The target was a gamma-glutamylcyclotransferase family protein from Herbaspirillum.

Target sequence: MPKVFVYGSLKRGQSNAFMMEGAQFVAPARSVQCWRLVALPHYPALVREEGPCRITGEVWEVPETMMAELDRFEEVPVLYTRQEIEVELEGQEGRTADRLLMAHAYFMPTVLAAAGRELREGRWPA

Starting nanobody, numbered sequentially along the chain: QWQLVESGGGLVQAGGSLRLSCTASGFTFSELTLGWYRQTAGNEREWVALILTDGMTSYADSVKGRFTISRDNAKNTVYLQMNSLKPEDTAVYYCTALRYDPERRGPRLYWGQGTPVTVSS

The two are predicted to dock like this:
């Protein structure tokens, strides 16, 4: 079952969390790589550029049919693109290697995110 | 009801120029990030140019130095000046607008109907 790393409005308690009904929450997580995260007025965007810190988010297990629905919601491939990234699960016991996994994440093309304000702590909302 | 209406496409010989226009209605134009995408048969749409609300512009590498995007907020119109056209620029060109959609609670990309451009050798 595909895993998705969500860092914005799809997170529990955020404005589009409803879209995750039918998926299984796994754990809070952080990206292994440091990425550029920006805030636009009502939503964040992850950009495929090196950034100052690891990105804070959540991992969910998502049915394949629901992956297609999320892609439509994110208007893939024009508004966002989807890429697998390595993430580390938080709040889990065991060895570091047992907490690392690949999860799909949504990236906005740099040009569409250009007006965003950088979130240097890697967390939305700040 | 919103609309994005393109015009200015057509047939042109290689080395020639065309100017595309797109008039927006049903939006607050000054809030829009505007752009142009293009699509050849059997391929996904590709980004060509973007102009932000503050006038900052960006271009795909394949068109840099040949194409210029501009906007006239008083006329609710975005333009694409295409110079030094090549046969590989043949495509349907789409005007786009990006804004926050409160109903979606997220960004939404709006598309025009497309205007065909054919560049012959």
């Amino acid at each position: 079952m595909p895993k998705v790393f969500v860092y914005g409005s799809l997170k529990r308690g955020q404005s589009n969390a409803f879209m995750m009904e039918g998926a299984q929450f796994v754990a809070p997580a952080r990206s292994v790589q440091c990425w550029r995260l920006v805030a636009l007025p009502h939503y964040p965007a992850l950009v495929r550029e090196e950034g100052p810190c690891r990105i804070t988010g959540e991992v969910w297990e998502v049915p394949e049919t629901m992956m297609a629905e999320l892609d439509r919601f994110e208007e893939v491939p024009v508004l966002y693109t989807r890429q697998e990234i390595e993430v580390e699960l938080e709040g889990q016991e065991g060895r570091t290697a047992d907490r690392l996994l690949m999860a799909h994440a949504y990236f906005m093309p740099t040009v569409l995110a250009a007006a965003g304000r950088e979130l240097r702590e890697g967390r939305w909302p700040a | 009801q919103w609309q994005l209406v393109e015009s200015g496409g057509g047939l042109v010989q290689a080395g020639g120029s065309l100017r595309l226009s797109c008039t927006a209605s049903g939006f607050t134009f000054s809030e829009l990030t505007l752009g142009w995408y293009r699509q050849t048969a059997g391929n996904e749409r590709e980004w060509v140019a973007l102009i932000l609300t503050d006038g900052m512009t960006s271009y795909a590498d394949s068109v840099k130095g040949r194409f210029t995007i501009s906007r006239d907020n008083a006329k609710n119109t975005v333009y694409l000046q295409m110079n030094s056209l090549k046969p590989e620029d043949t495509a349907v060109y789409y005007c786009t607008a990006l804004r926050y959609d409160p109903e979606r609670r997220g960004p939404r990309l709006y598309w025009g109907q497309g205007t065909p451009v054919t560049v012959s050798s």

All structures here were predicted, and every verdict on binding was computed from them rather than measured.

The first mutant carried Met56Arg in the nanobody's CDR2, where methionine had made no consistent contact with the target. Predicted affinity rose, and the mutant became the current lead. Arg56 only grazed the target's Ala114 and Ala115, but the binder's Leu52 now rested against Ala114, so the benefit may have come indirectly, through the way CDR2 settled.

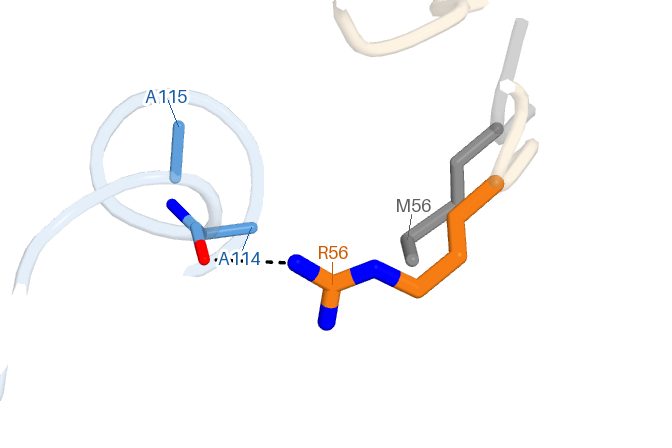
Met56Arg beside target Ala114 and Ala115, with the old side chain in gray, the new one in orange and target residues in blue. The close-ups each come from a single predicted structure, whose polar contacts are dashed; only those that persist from model to model count as bonds in the text.

Pro107Tyr replaced a CDR3 proline nestled among the target's Tyr43, Leu79, Tyr80 and Met108. By the model, this mutant was far less likely to bind than the current lead. It could not be placed reliably on the target. Tyrosine was probably too large for the site, and it also lacked proline's restraint on the backbone.

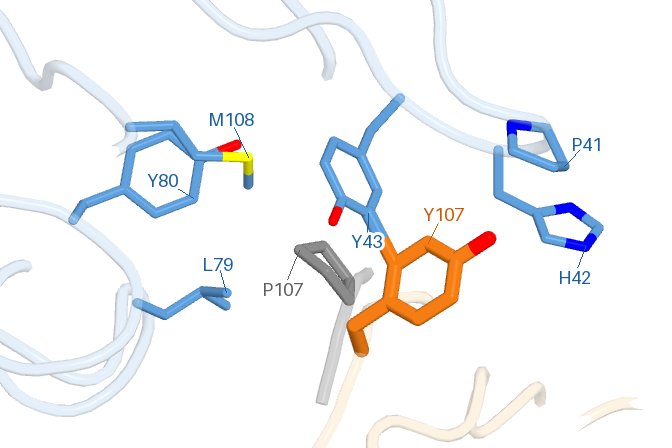
Pro107Tyr with target Tyr43, Leu79, Tyr80 and Met108.

Leu98Thr altered a CDR3 residue that lay against the target's Leu112. Predicted affinity fell sharply, and no dependable arrangement of the complex emerged. Threonine is shorter and more polar than leucine and branches next to the backbone, so it presumably could not reproduce the nonpolar fit between the two leucines.

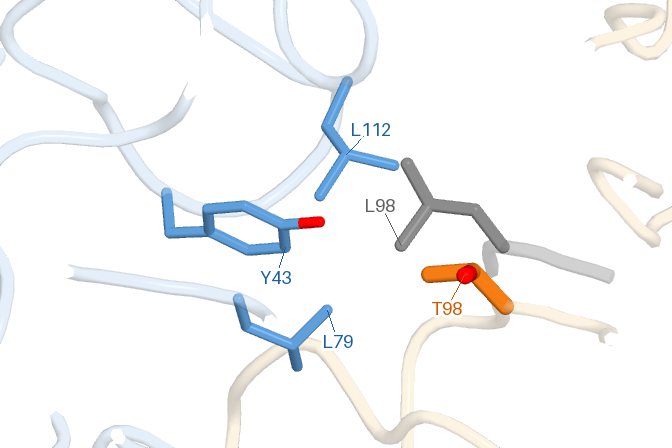
Leu98Thr with target Tyr43, Leu79 and Leu112.

Leu52Val shortened the CDR2 side chain that rested on the target's Ala114. Predicted affinity was essentially unchanged, and the current lead kept its leucine. Valine touched both Ala114 and Ala115, suggesting that these small nonpolar residues could accommodate either aliphatic partner.

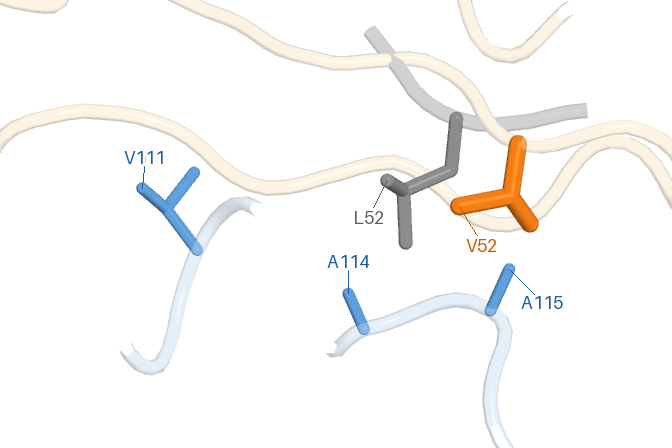
Leu52Val with target Val111, Ala114 and Ala115.

Arg105Ser removed a CDR3 arginine that leaned on the target's Ser15 and hydrogen-bonded to that residue's backbone, while its own backbone bonded to target Asn16. The model rated the mutant about as likely to bind as the current lead, which stayed in place. Serine lost the Ser15 contacts but preserved the bond to Asn16, so the long, charged side chain appeared to be dispensable.

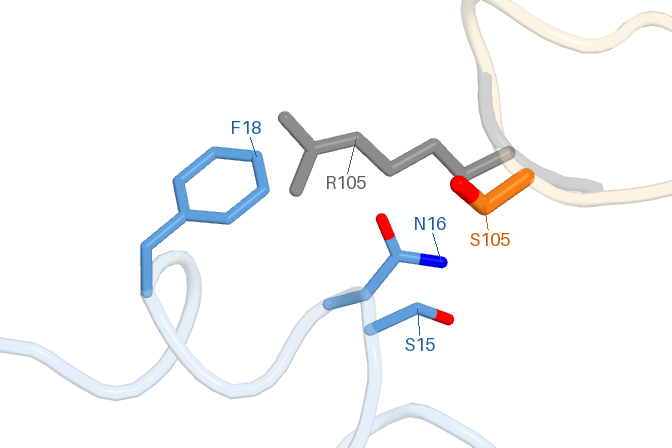
Arg105Ser with target Ser15, Asn16 and Phe18.

Arg108Leu changed a CDR3 residue that only brushed the target's Glu75 and Leu79. Predicted affinity fell, and the binding geometry became uncertain. Such light contacts did not by themselves explain the loss, although a positive charge near acidic Glu75 may have supplied an attraction that leucine could not.

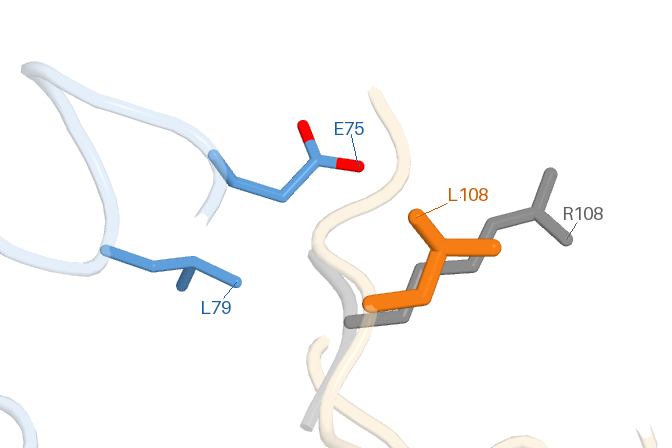
Arg108Leu with target Glu75 and Leu79.

Leu109Gly deleted the CDR3 side chain that sat against the target's Val78. The mutant was much less likely to bind, by the model, and yielded no trustworthy complex. Glycine probably left part of the valine uncovered while making the loop more flexible.

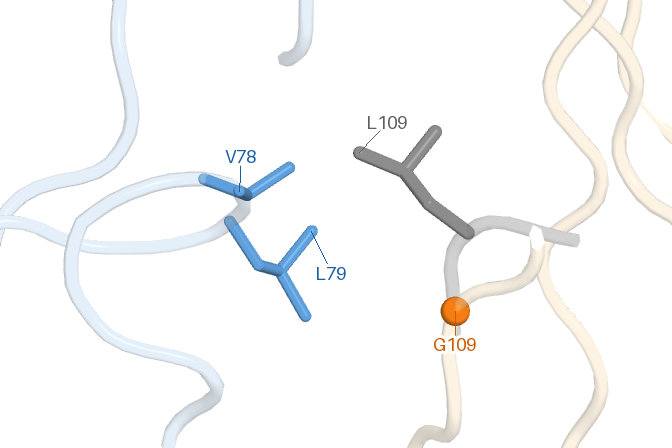
Leu109Gly with target Val78 and Leu79.

Pro107Ile put a branched aliphatic residue where the binder's proline met target Tyr43, Leu79, Tyr80 and Met108. Predicted affinity dropped steeply, and the nanobody's position could not be assigned with confidence. Isoleucine would ordinarily suit such nonpolar neighbors, which suggested that the shape or backbone geometry of proline mattered more than hydrophobicity alone.

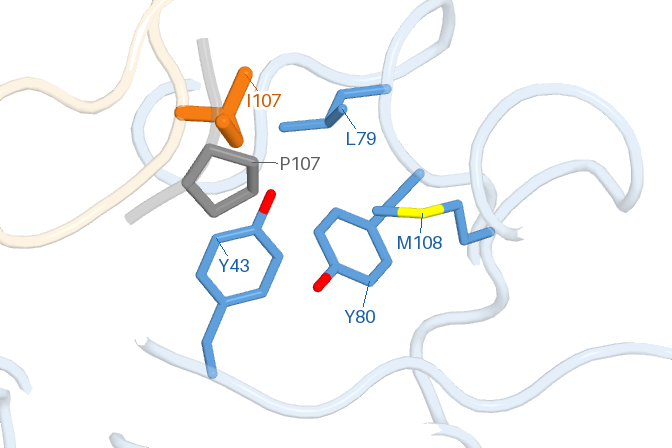
Pro107Ile with target Tyr43, Leu79, Tyr80 and Met108.

Tyr100Asn exchanged a CDR3 aromatic ring, which lay against the target's His42 and Tyr43, for a small amide. The result was a large fall in predicted affinity, with no reliable structure from which to read new contacts. Asparagine most likely offered too little surface to the two target rings, whatever hydrogen bonds it could form.

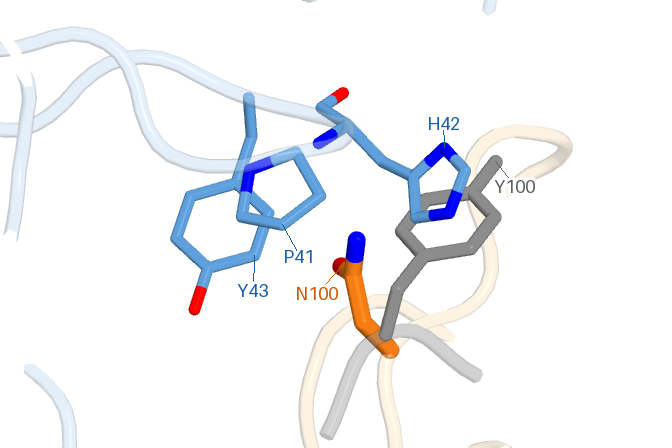
Tyr100Asn with target Pro41, His42 and Tyr43.

Leu50Met varied the CDR2 residue that spanned the target's helical Val111 and Leu112. Predicted affinity held level, and the edit was not carried forward. Methionine reached the same two residues, apparently because a flexible nonpolar chain of similar volume could cover this patch equally well.

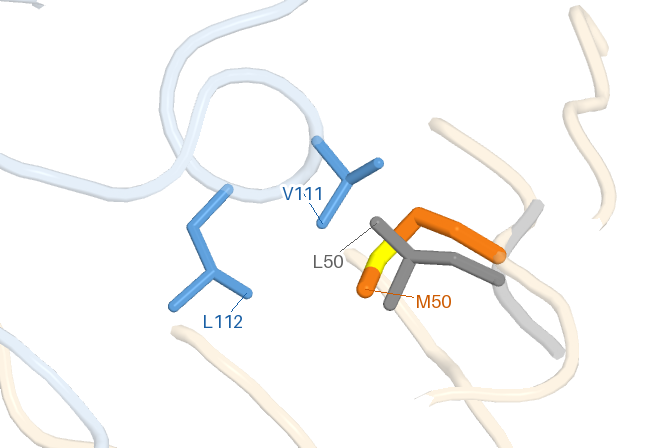
Leu50Met with target Val111 and Leu112.

Arg105Gly stripped the side chain from the binder residue that engaged target Ser15 and Asn16. By the model, the mutant was less likely to bind than the current lead. Glycine kept only the backbone hydrogen bond to Asn16, just as the tolerated serine had, so the contacts did not account for the difference. The extra backbone freedom of glycine may have made the loop costlier to order.

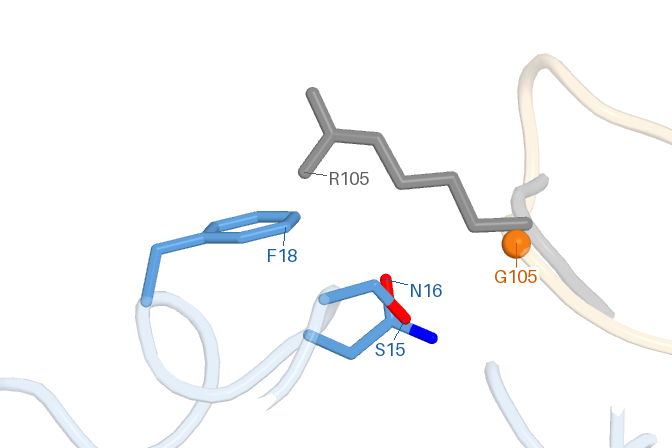
Arg105Gly with target Ser15, Asn16 and Phe18.

Pro107Met offered a pliable, unbranched side chain to the proline's target neighbors, Tyr43, Leu79, Tyr80 and Met108. Predicted affinity fell far below that of the current lead, and the mode of binding was left unresolved. Aromatic, branched and flexible replacements had now fared alike, pointing to a need for the compact ring that both filled the site and restrained CDR3.

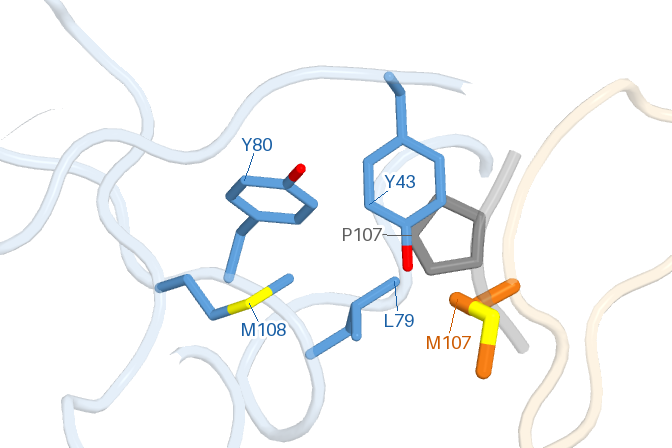
Pro107Met with target Tyr43, Leu79, Tyr80 and Met108.

Arg108Lys substituted another basic residue for the binder arginine that skimmed target Glu75 and Leu79. Predicted affinity scarcely moved, and the current lead was retained. Lysine made the same glancing contacts. Set beside the loss with leucine, this suggested that charge or polarity counted here more than the exact side chain.

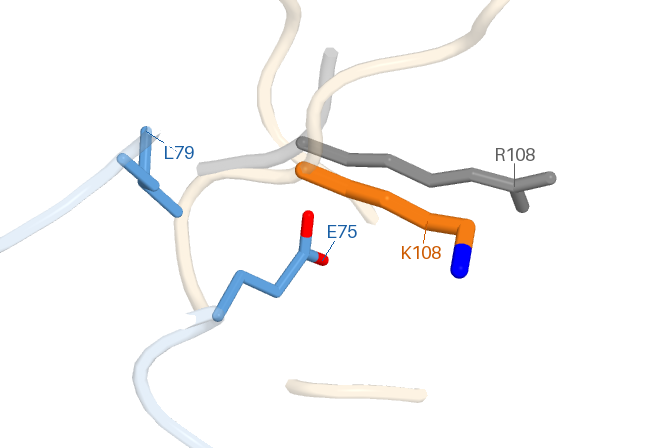
Arg108Lys with target Glu75 and Leu79.

Gly106Lys added a long, basic side chain at a CDR3 position that had made only faint contact with the target's Tyr43. Predicted affinity rose greatly, and this mutant became the current lead. Lys106 formed a salt bridge with target Glu75, lay along target Phe73 and hydrogen-bonded to the Phe73 backbone, while the binder's Arg104 gave up its own bond to that backbone. Lysine probably suited the site because its hydrocarbon stem could meet the phenylalanine while its charged tip served both an acid and a backbone carbonyl.

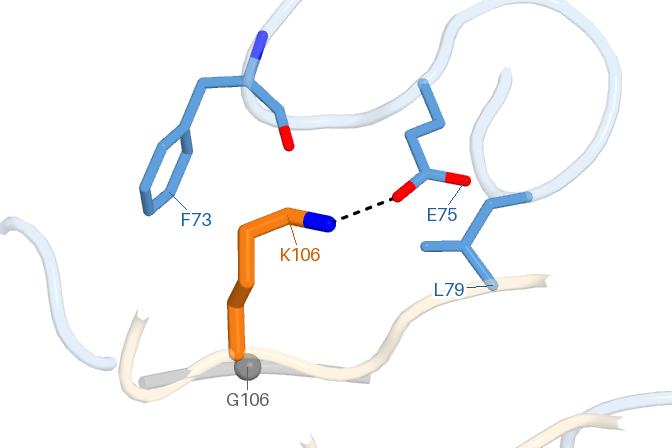
Gly106Lys with target Phe73, Glu75 and Leu79.

Leu109Gly was then made with Lys106 in place, where the binder's leucine contacted target Val78 and Leu79 and its backbone hydrogen-bonded to target Glu75. The mutant was less likely to bind, by the model, and was set aside. Glycine kept the backbone bond, but the nanobody shifted. Its Tyr37 gained contact with target Pro77 and a hydrogen bond to that residue's backbone, and its Leu52 reached target Val111. Meanwhile binder Trp47 parted from Val111, binder Tyr100 left target Tyr43, and binder Arg105 lost its bond to target Ser15. The leucine thus seemed to help seat the whole interface, and Lys106 may have made its removal less damaging than before.

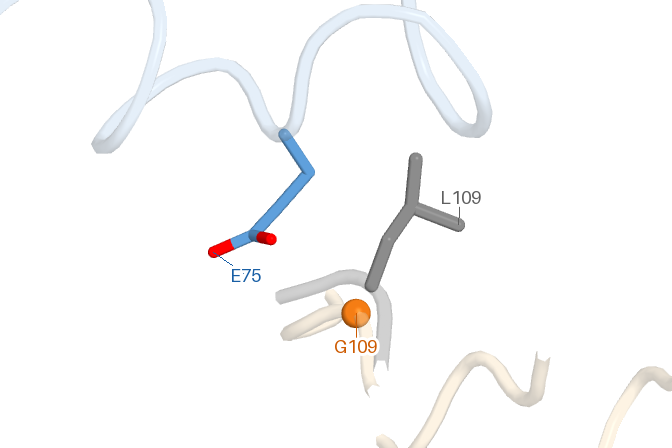
Leu109Gly with target Glu75, the previous binder superimposed on the new pose.

Tyr100Phe removed only the hydroxyl from the binder ring that met target His42 and Tyr43. Predicted affinity stayed about the same, so the current lead kept tyrosine. Phenylalanine preserved both contacts, and elsewhere binder Leu52 picked up target Ala115. Together with the asparagine mutant, this implied that the ring was the useful part of the residue.

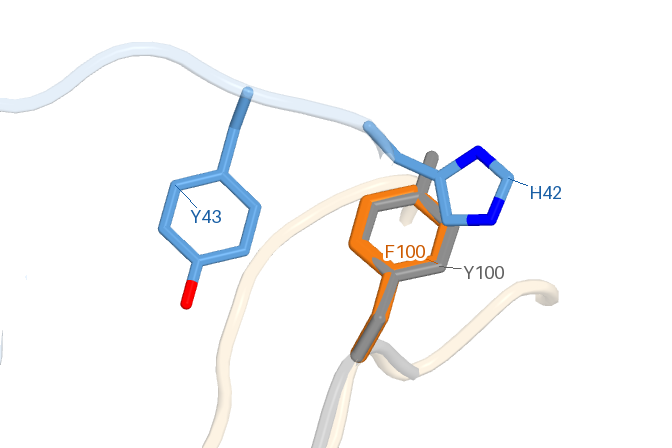
Tyr100Phe with target His42 and Tyr43.

Ser58Leu replaced a small, polar CDR2 residue that just reached the target's Val111. By the model, the mutant was more likely to bind, and it took over as the current lead. Leu58 made fuller contact with Val111, which the binder's Trp47 and Leu50 also touched. The gain plausibly came from burying more of that nonpolar side chain.

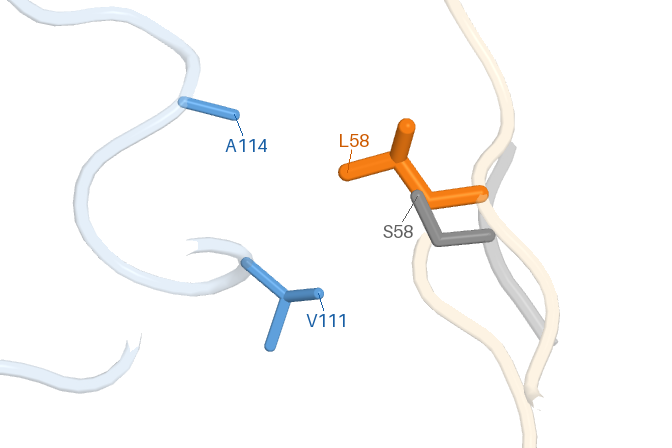
Ser58Leu with target Val111 and Ala114.

Leu98Ile swapped the binder leucine against target Leu112 for its isomer. Predicted affinity fell a long way, and the current lead stood. Isoleucine hardly reached Leu112, and binder Leu50 lost contact with it too. Along CDR3, Arg105 lost its hydrogen bonds to target Ser15 and Asn16, while Arg104 gained bonds to target Asn16 and the Phe73 backbone and a salt bridge with Glu75. These evidently did not compensate. Like threonine, isoleucine branches beside the backbone, so shape was the likely problem in both mutants.

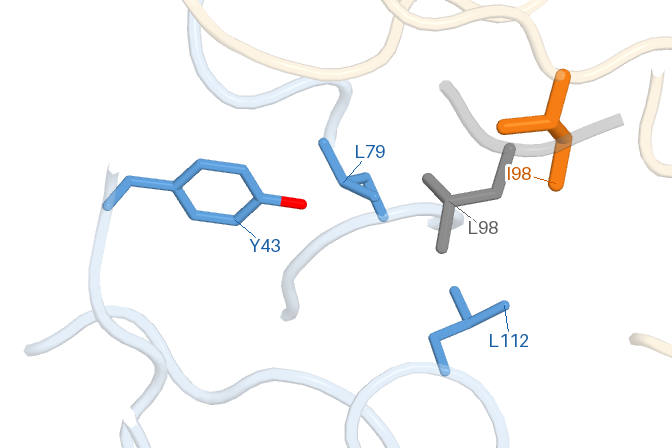
Leu98Ile with target Tyr43, Leu79 and Leu112.

The best design overall combined Met56Arg, Gly106Lys and Ser58Leu. Its interface was predicted with confidence, and by the model it was far more likely to bind than the starting nanobody.

Final sequence: QWQLVESGGGLVQAGGSLRLSCTASGFTFSELTLGWYRQTAGNEREWVALILTDGRTLYADSVKGRFTISRDNAKNTVYLQMNSLKPEDTAVYYCTALRYDPERRKPRLYWGQGTPVTVSS

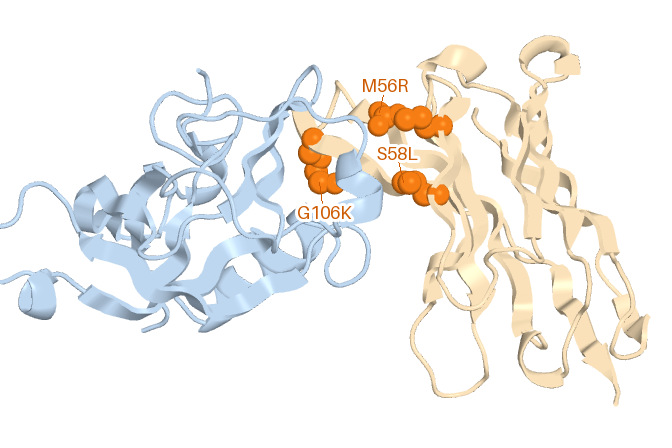
The final complex, with the target in pale blue, the binder in pale orange and the side chains that differ from the start as orange spheres.

The predictions favored a binder whose CDR3 paired closely fitted nonpolar residues with a well-placed charge. That meant leucine at 98 against target Leu112, an aromatic ring at 100 against His42 and Tyr43, proline at 107 against Tyr43 and Leu79, and leucine at 109 over Val78 and Leu79. Lysine at 106, engaging target Phe73 and Glu75, brought the largest predicted gain. Binder position 108 accepted either arginine or lysine, and position 105 either arginine or serine.

Outside CDR3, the predictions favored nonpolar cover for the target's stretch from Val111 to Ala115, with more latitude in shape: leucine or methionine at binder position 50, leucine or valine at 52, and leucine at 58. Arginine was preferred to methionine at the peripheral position 56. The framework's Tyr37 and Trp111 met target Val78, and its Trp47 met Val111, although none of these was varied. The edits to avoid, by the model, were replacing Pro107, branching next to the backbone at 98, losing the ring at 100, trading the charge at 108 for leucine, and placing glycine at 105 or 109.